Designing a minibinder against a bacterial Metanogen output domain-containing protein

The target was a Metanogen output domain-containing protein from Bacteria.

Target sequence: MATEEKKKENLLEMLSYTVFGLAQGMWELFGDSSFATSTTIGDMMVARAEKAAGLEVQGETPDEILTEIVRLSVDELGLMEDGKAVFTGDHITIECDHCKGCTMCNGLQSHGVQPFYCSMFCMASSALREGTGHKNRFLSRKYDEGTKTCTIEIQTMQ

Starting binder sequence: SEFFDLDEFDGDMSPKDVAKAAVKLTFYLMDLVSDFLNGKDIDSEELQKQIDKIKKKIEKMDENDPNGKIIGFMLKTLLPTLEQVLKLN

Predicted complex (target, then binder):
Amino acid sequence: MATEEKKKENLLEMLSYTVFGLAQGMWELFGDSSFATSTTIGDMMVARAEKAAGLEVQGETPDEILTEIVRLSVDELGLMEDGKAVFTGDHITIECDHCKGCTMCNGLQSHGVQPFYCSMFCMASSALREGTGHKNRFLSRKYDEGTKTCTIEIQTMQ
Amino acid sequence: SEFFDLDEFDGDMSPKDVAKAAVKLTFYLMDLVSDFLNGKDIDSEELQKQIDKIKKKIEKMDENDPNGKIIGFMLKTLLPTLEQVLKLN
């Protein structure tokens, strides 16, 4: 008979499989249209992070907003060990160091599921849309296993 | 610990709105599991009521309707984890 601690670990693992299956199923049903949900995912993630931290995301410029999202992800959520966002023209590069979401994202991408669910993309898209009104387009996600770093490329549309 | 309003899946929803509602349902499940694992009180009677509503919704889904197919998939995928939370609570 499993201990109570083991039962809770199994429940968390069961939840992880459920979320993985839902993301894969959404991609199979909607394809590229799944990216229409990224801002909704981001809205819900940012709201929960703000509640946990007791703050609201601040910033007037895209750079200020993305800096706050990275800070929130590192300092308040512990989602990743470090990160930075660079805004160059209409392009955004987000580098994420040891992001907790990468195991799921890597698994889903290996099954051909584009990362409409990526936490950093979703939160960045949500916060930029809220703070600037700009829409954002996903360009790429690349993961380096050797360094445990994820690089996300986004194009903002003014 | 707030329970999702299943009536949100009623009517002629656009595919985009169905997808967004499915995301909200997924976050409901994540919130519920998180609350349980952190030792927060879960209202077993209300959770059972929601599980019963989900089962009835699945039974009434028209699988020839594209929205019904999507909603049915989401509910069937979520249900085992909801039932496990109830069992462990």
């Amino acid at each position: 008979m499993a201990t109570e601690e083991k039962k809770k670990e199994n429940l968390l693992e069961m939840l992880s499989y459920t979320v993985f299956g839902l993301a894969q199923g959404m991609w199979e049903l909607f394809g590229d249209s799944s990216f229409a949900t990224s801002t909704t995912i981001g809205d819900m993630m940012v709201a929960r992070a703000e509640k946990a931290a007791g703050l609201e995301v601040q910033g007037e410029t895209p750079d200020e907003i993305l800096t706050e999202i990275v800070r929130l992800s590192v300092d308040e959520l512990g989602l990743m060990e470090d990160g930075k966002a660079v805004f160059t023209g209409d392009h955004i590069t987000i580098e994420c160091d040891h992001c907790k979401g990468c195991t799921m994202c890597n698994g889903l991408q290996s099954h051909g599921v584009q990362p409409f669910y990526c936490s950093m993309f979703c939160m960045a898209s949500s916060a930029l849309r809220e703070g600037t009104g700009h829409k954002n387009r996903f360009l790429s996600r690349k993961y380096d296993e050797g360094t445990k770093t994820c690089t996300i490329e986004i194009q903002t549309m003014q | 610990s707030e329970f999702f309003d299943l009536d949100e899946f009623d009517g002629d929803m656009s595919p985009k709105d169905v997808a967004k509602a499915a995301v909200k349902l997924t976050f409901y499940l994540m919130d519920l599991v998180s609350d349980f694992l952190n030792g927060k009180d879960i209202d077993s009677e209300e959770l059972q009521k929601q599980i019963d509503k989900i089962k009835k919704k699945i039974e009434k889904m028209d699988e020839n309707d594209p929205n019904g197919k999507i909603i049915g998939f989401m509910l069937k995928t979520l249900l085992p984890t909801l039932e496990q939370v109830l069992k462990l609570n």

Every structure and outcome here came from a model's prediction, and none from an experiment.

We began by changing Ile70 to Gln in the binder's third helix, where the isoleucine lay against target Leu29 and Phe30. This substitution was predicted to weaken binding. Glutamine reached the same pair, but binder Phe73 and Met74 lost contact with target Leu22. A polar amide was probably a poor partner for such an oily patch, and the starting design remained the parent.

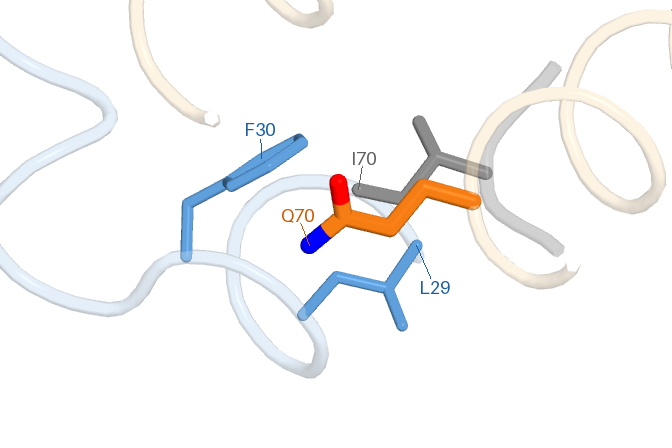
Ile70 to Gln beside target Leu29 and Phe30, with the old side chain gray, the new one orange and target residues blue. In every panel, a dashed line is a polar contact in that particular model; a bond that most other predictions lack is treated as absent in the text.

Next came Phe27 to Glu, in the first helix. The ring had rested on target Ile41, Met44, Met45 and Arg48. When we introduced glutamate, what we saw was far looser predicted binding. The model could not place the binder reliably. Even with an arginine nearby, a charge was presumably no replacement for a broad ring among hydrophobic side chains.

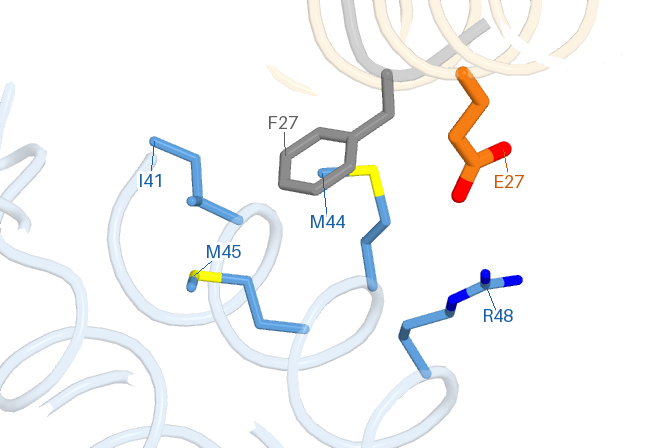
Phe27 to Glu, with target Ile41, Met44, Met45 and Arg48.

We then combined Phe27 to Leu, Val33 to Ala and Ile70 to Glu. Phe27 and Ile70 had the partners we just met, while Val33 touched target Leu11 and Leu15. The variant was predicted to lose much of its affinity. Again there was no dependable pose. Shrinking two hydrophobic side chains and charging a third may have eroded the interface in several places, though we could not apportion the blame.

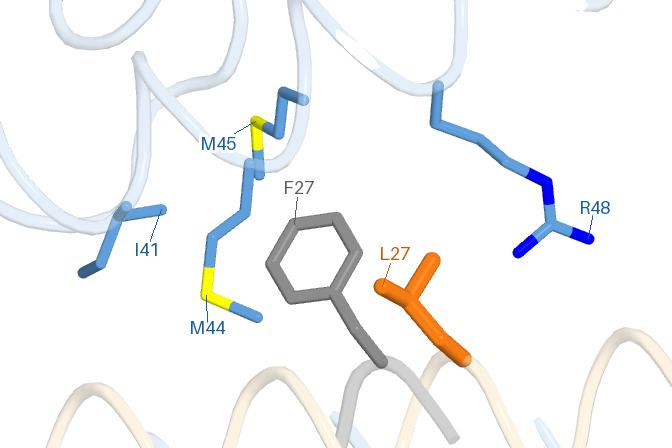
Phe27 to Leu, with target Ile41, Met44, Met45 and Arg48.

The following variant carried Thr26 to Trp, Met30 to Trp and Phe73 to Leu. On the target, Thr26 had touched Leu22, Met30 had touched Leu15 and Val19, and Phe73 had touched Leu22 and Gly25. Together the substitutions greatly weakened computed binding. Trp26 now met target Val19, Trp30 kept only Leu15, and Leu73 kept only Gly25. Contacts changed earlier in the first helix too, suggesting that the tryptophans were too bulky to let it sit as before.

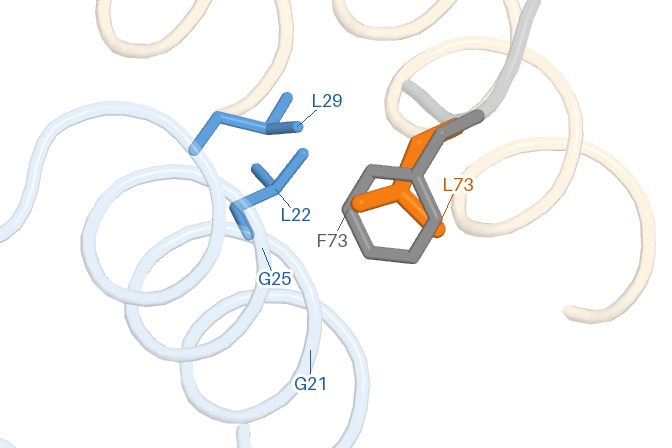
Phe73 to Leu, with target Gly21, Leu22, Gly25 and Leu29.

Now consider Met30 to Ile, Leu78 to Ile and Thr81 to Val. Met30 lay on target Leu15 and Val19, Leu78 lay on target Leu22, and Thr81 made a hydrogen bond to target Thr18. With these introduced, we saw tighter predicted binding. Ile30 retained Val19, Ile78 only grazed Thr18 and Leu22, and Val81 nestled against Met14 and Thr18. Nonpolar packing may have been worth more than the hydrogen bond, but no substitution was tested alone. All three were carried into the new parent.

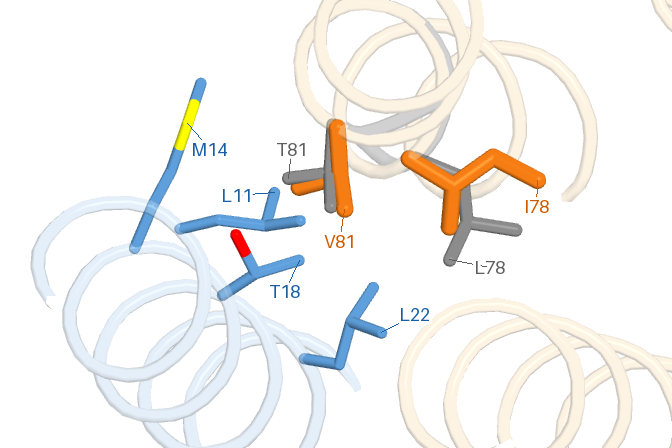
Thr81 to Val and Leu78 to Ile, with target Leu11, Met14, Thr18 and Leu22.

On that parent we changed Val23 to Lys, where the valine sat against target Thr37, Thr40 and Ile41. The variant was expected to lose a great deal of affinity. No trustworthy pose emerged, probably because a long, charged side chain could not fit a site suited to a compact hydrophobic one.

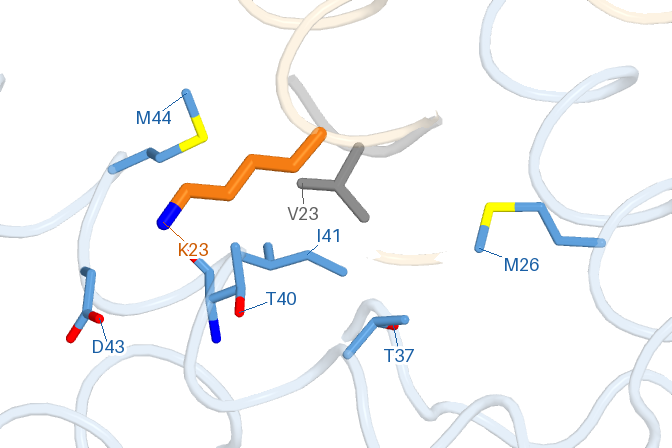
Val23 to Lys, laid onto the parent's pose, with target Met26, Thr37, Thr40, Ile41, Asp43 and Met44.

One helical turn away we tried Lys20 to Ser. The lysine only brushed target Thr37 and Thr40. This weakened predicted binding. Serine still skimmed Thr40, and binder Ala22 picked up target Met26. These small changes did not explain the loss, although serine is generally less favorable in a helix.

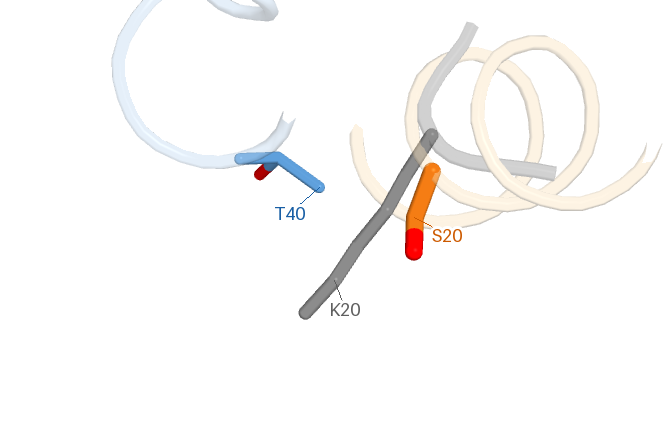
Lys20 to Ser, with target Thr40.

Then came Leu29 to Met, Leu37 to Phe and Pro80 to His. Leu29 had contacted target Leu15, Leu37 had contacted target Lys8 and Leu12, and Pro80 had grazed target Met14. What we saw in the model was much looser binding. Met29 kept its partner, Phe37 added target Lys7 and Leu11, and His80 found no steady contact. The binder shifted, and its Val23 left target Thr37 and Thr40. Perhaps the larger ring gained local contacts at the expense of the overall fit.

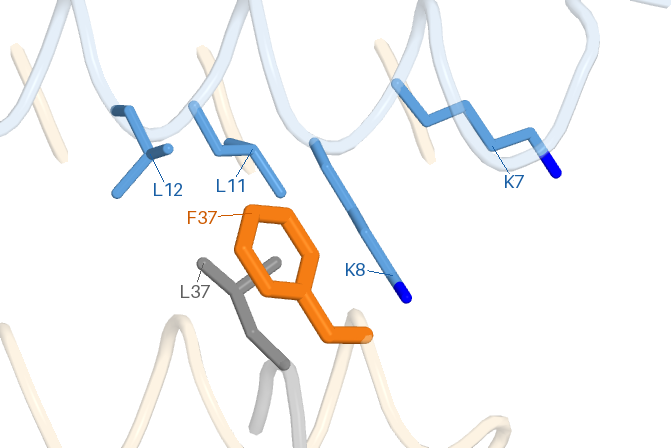
Leu37 to Phe, with target Lys7, Lys8, Leu11 and Leu12.

We turned to Phe36 to Val, at a position touching target Leu11. The variant was predicted to lose affinity. Valine still reached Leu11, and the binder even gained contacts elsewhere, so the contacts alone offered no explanation. The ring may have covered the leucine better, or supported the binder's own fold.

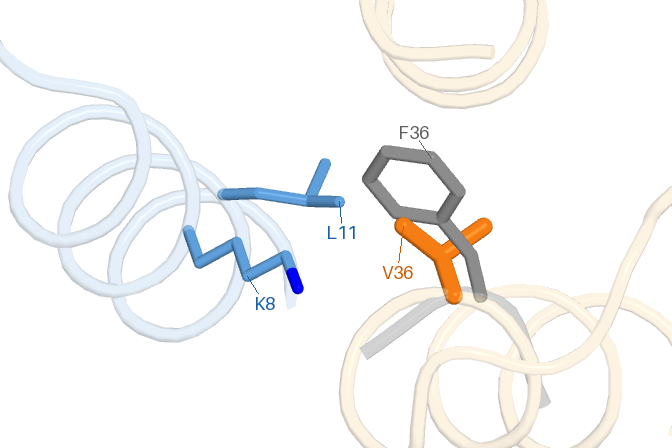
Phe36 to Val, with target Lys8 and Leu11.

Next was Ala19 to Met, where the alanine touched target Phe30. This had essentially no effect on predicted binding. Methionine kept Phe30 and extended to target Ser33 and Thr37. There seemed to be room for it, but those polar neighbors perhaps offered little reward. We kept the parent.

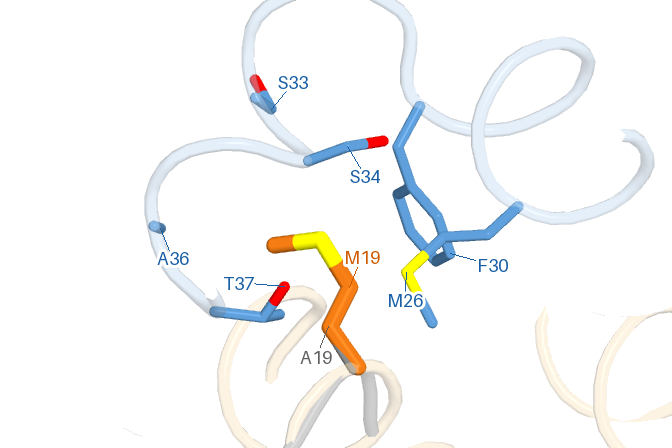
Ala19 to Met, with target Met26, Phe30, Ser33, Ala36 and Thr37.

Back in the third helix, we changed Met74 to Phe. The methionine had rested on target Leu22. When we introduced the ring, we saw tighter computed binding. Phe74 spanned target Leu22, Met26 and Leu29, while binder Phe73 also gained Leu29, Ala19 gained Met26, and Lys16 regained target Ala36. The broad, rigid side chain probably filled this hydrophobic patch more completely. This variant became the parent.

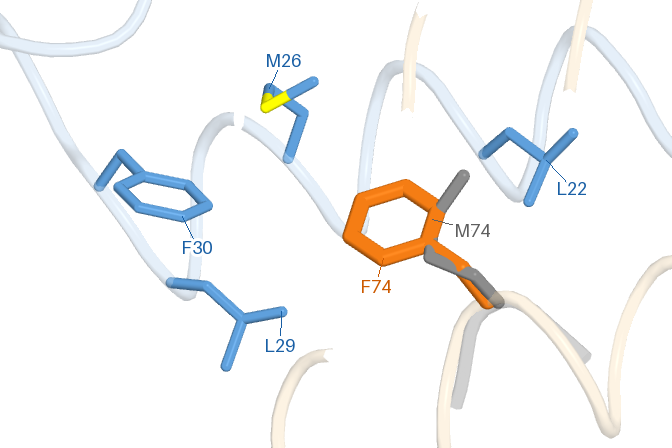
Met74 to Phe, with target Leu22, Met26, Leu29 and Phe30.

To it we added Ala19 to Met, Val33 to Thr and Gln84 to Met. On the target, Ala19 now touched Met26 and Phe30, Val33 touched Leu11 and Leu15, and Gln84 touched Leu11 and Met14. The variant was expected to keep roughly the parent's affinity. All three positions held their partners, and Met19 added Ser33 and Thr37. Threonine's resemblance to valine in shape may have helped, though opposing effects could have canceled. The parent stayed.

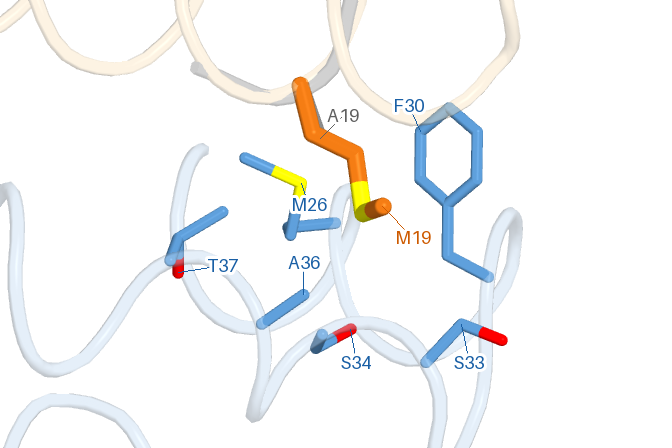
Ala19 to Met, shown with target Met26, Phe30, Ser33, Ala36 and Thr37.

Another combination was Leu29 to Asn, Val33 to Phe and Gln84 to Val. The original residues together covered target Leu11, Met14 and Leu15. These substitutions sharply weakened predicted binding. The binder's placement became uncertain. A polar amide facing Leu15 and a bulky ring crowded in beside it were both plausible causes.

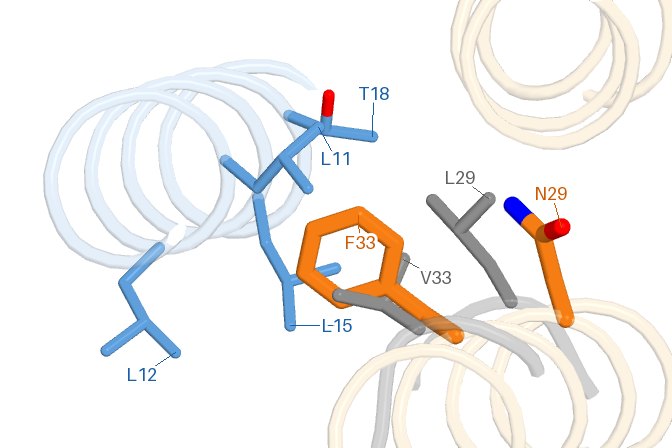
Val33 to Phe and Leu29 to Asn, with target Leu11, Leu12, Leu15 and Thr18.

We also tried Asp31 to Phe, Val33 to Leu and Val81 to Ala. Asp31 had formed a salt bridge with target Arg48, Val33 lay on target Leu11 and Leu15, and Val81 lay on target Met14 and Thr18. Here we saw far looser modelled binding. Phe31 settled against target Met44 and Arg48, Leu33 kept its partners, and Ala81 scarcely reached its own. Binder Asp35 took over the salt bridge, while Phe27 lost Arg48. Disturbed packing around the arginine and a gap at position 81 may both have contributed.

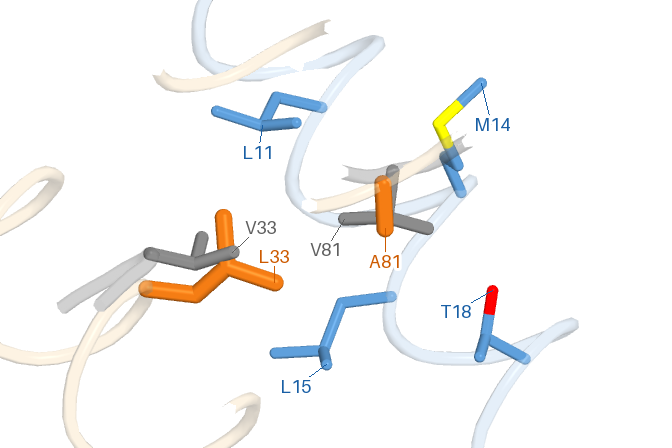
Val33 to Leu and Val81 to Ala, with target Leu11, Met14, Leu15 and Thr18.

We returned to Ala19 to Met, alone on the current parent, where the alanine contacted target Met26 and Phe30. The variant was predicted to keep about the same affinity. Methionine again added target Ser33 and Thr37, but binder Lys16 lost target Ala36 and Phe73 lost target Leu29. The trade appeared even, and alanine stayed.

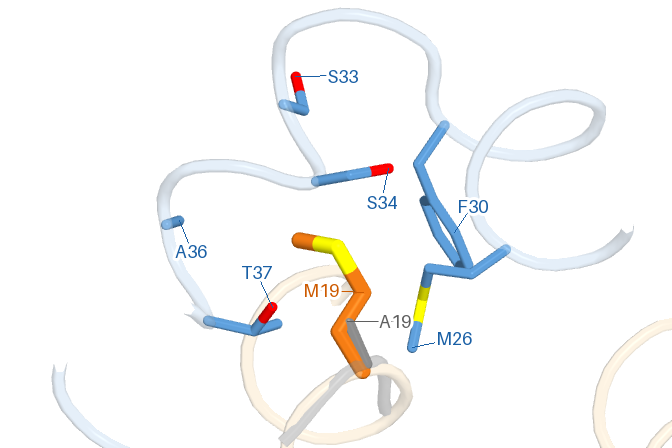
Ala19 to Met, drawn with target Met26, Phe30, Ser33, Ala36 and Thr37.

The best design overall therefore carried Met30 to Ile, Met74 to Phe, Leu78 to Ile and Thr81 to Val. It was predicted to bind far better than the starting design, with a confidently modelled interface.

Final binder sequence: SEFFDLDEFDGDMSPKDVAKAAVKLTFYLIDLVSDFLNGKDIDSEELQKQIDKIKKKIEKMDENDPNGKIIGFFLKTILPVLEQVLKLN

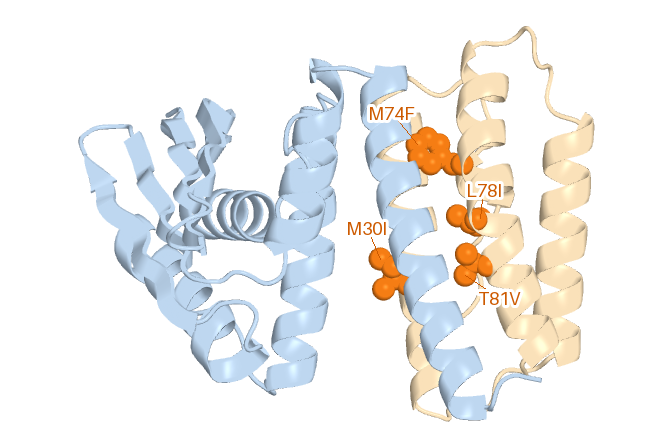
The final complex, with the target pale blue, the binder pale orange and the side chains that differ from the start as orange spheres.

So what did this target want? The predictions favored a largely hydrophobic face built from the binder's first and third helices. In the first, they favored Phe27 against target Ile41, Met44, Met45 and Arg48, compact Val23 against target Thr37 and Ile41, and Phe36 over target Leu11. In the third, they favored Ile70 and Phe74 across the patch formed by target Leu22, Met26, Leu29 and Phe30. Ile30, Ile78 and Val81 were favored as a set, and binder position 19 accepted alanine or methionine.

The predictions argued against charge at binder positions 23 and 27, a polar amide at 70, and trimming Lys20 or Phe36. More tentatively, since these changes came in groups, they argued against large rings at 26, 30, 33 and 37, and for keeping Asp31 paired with target Arg48. Extra contacts alone did not ensure better predicted binding, and the clearest single gain came from a hydrophobic side chain reaching hydrophobic partners.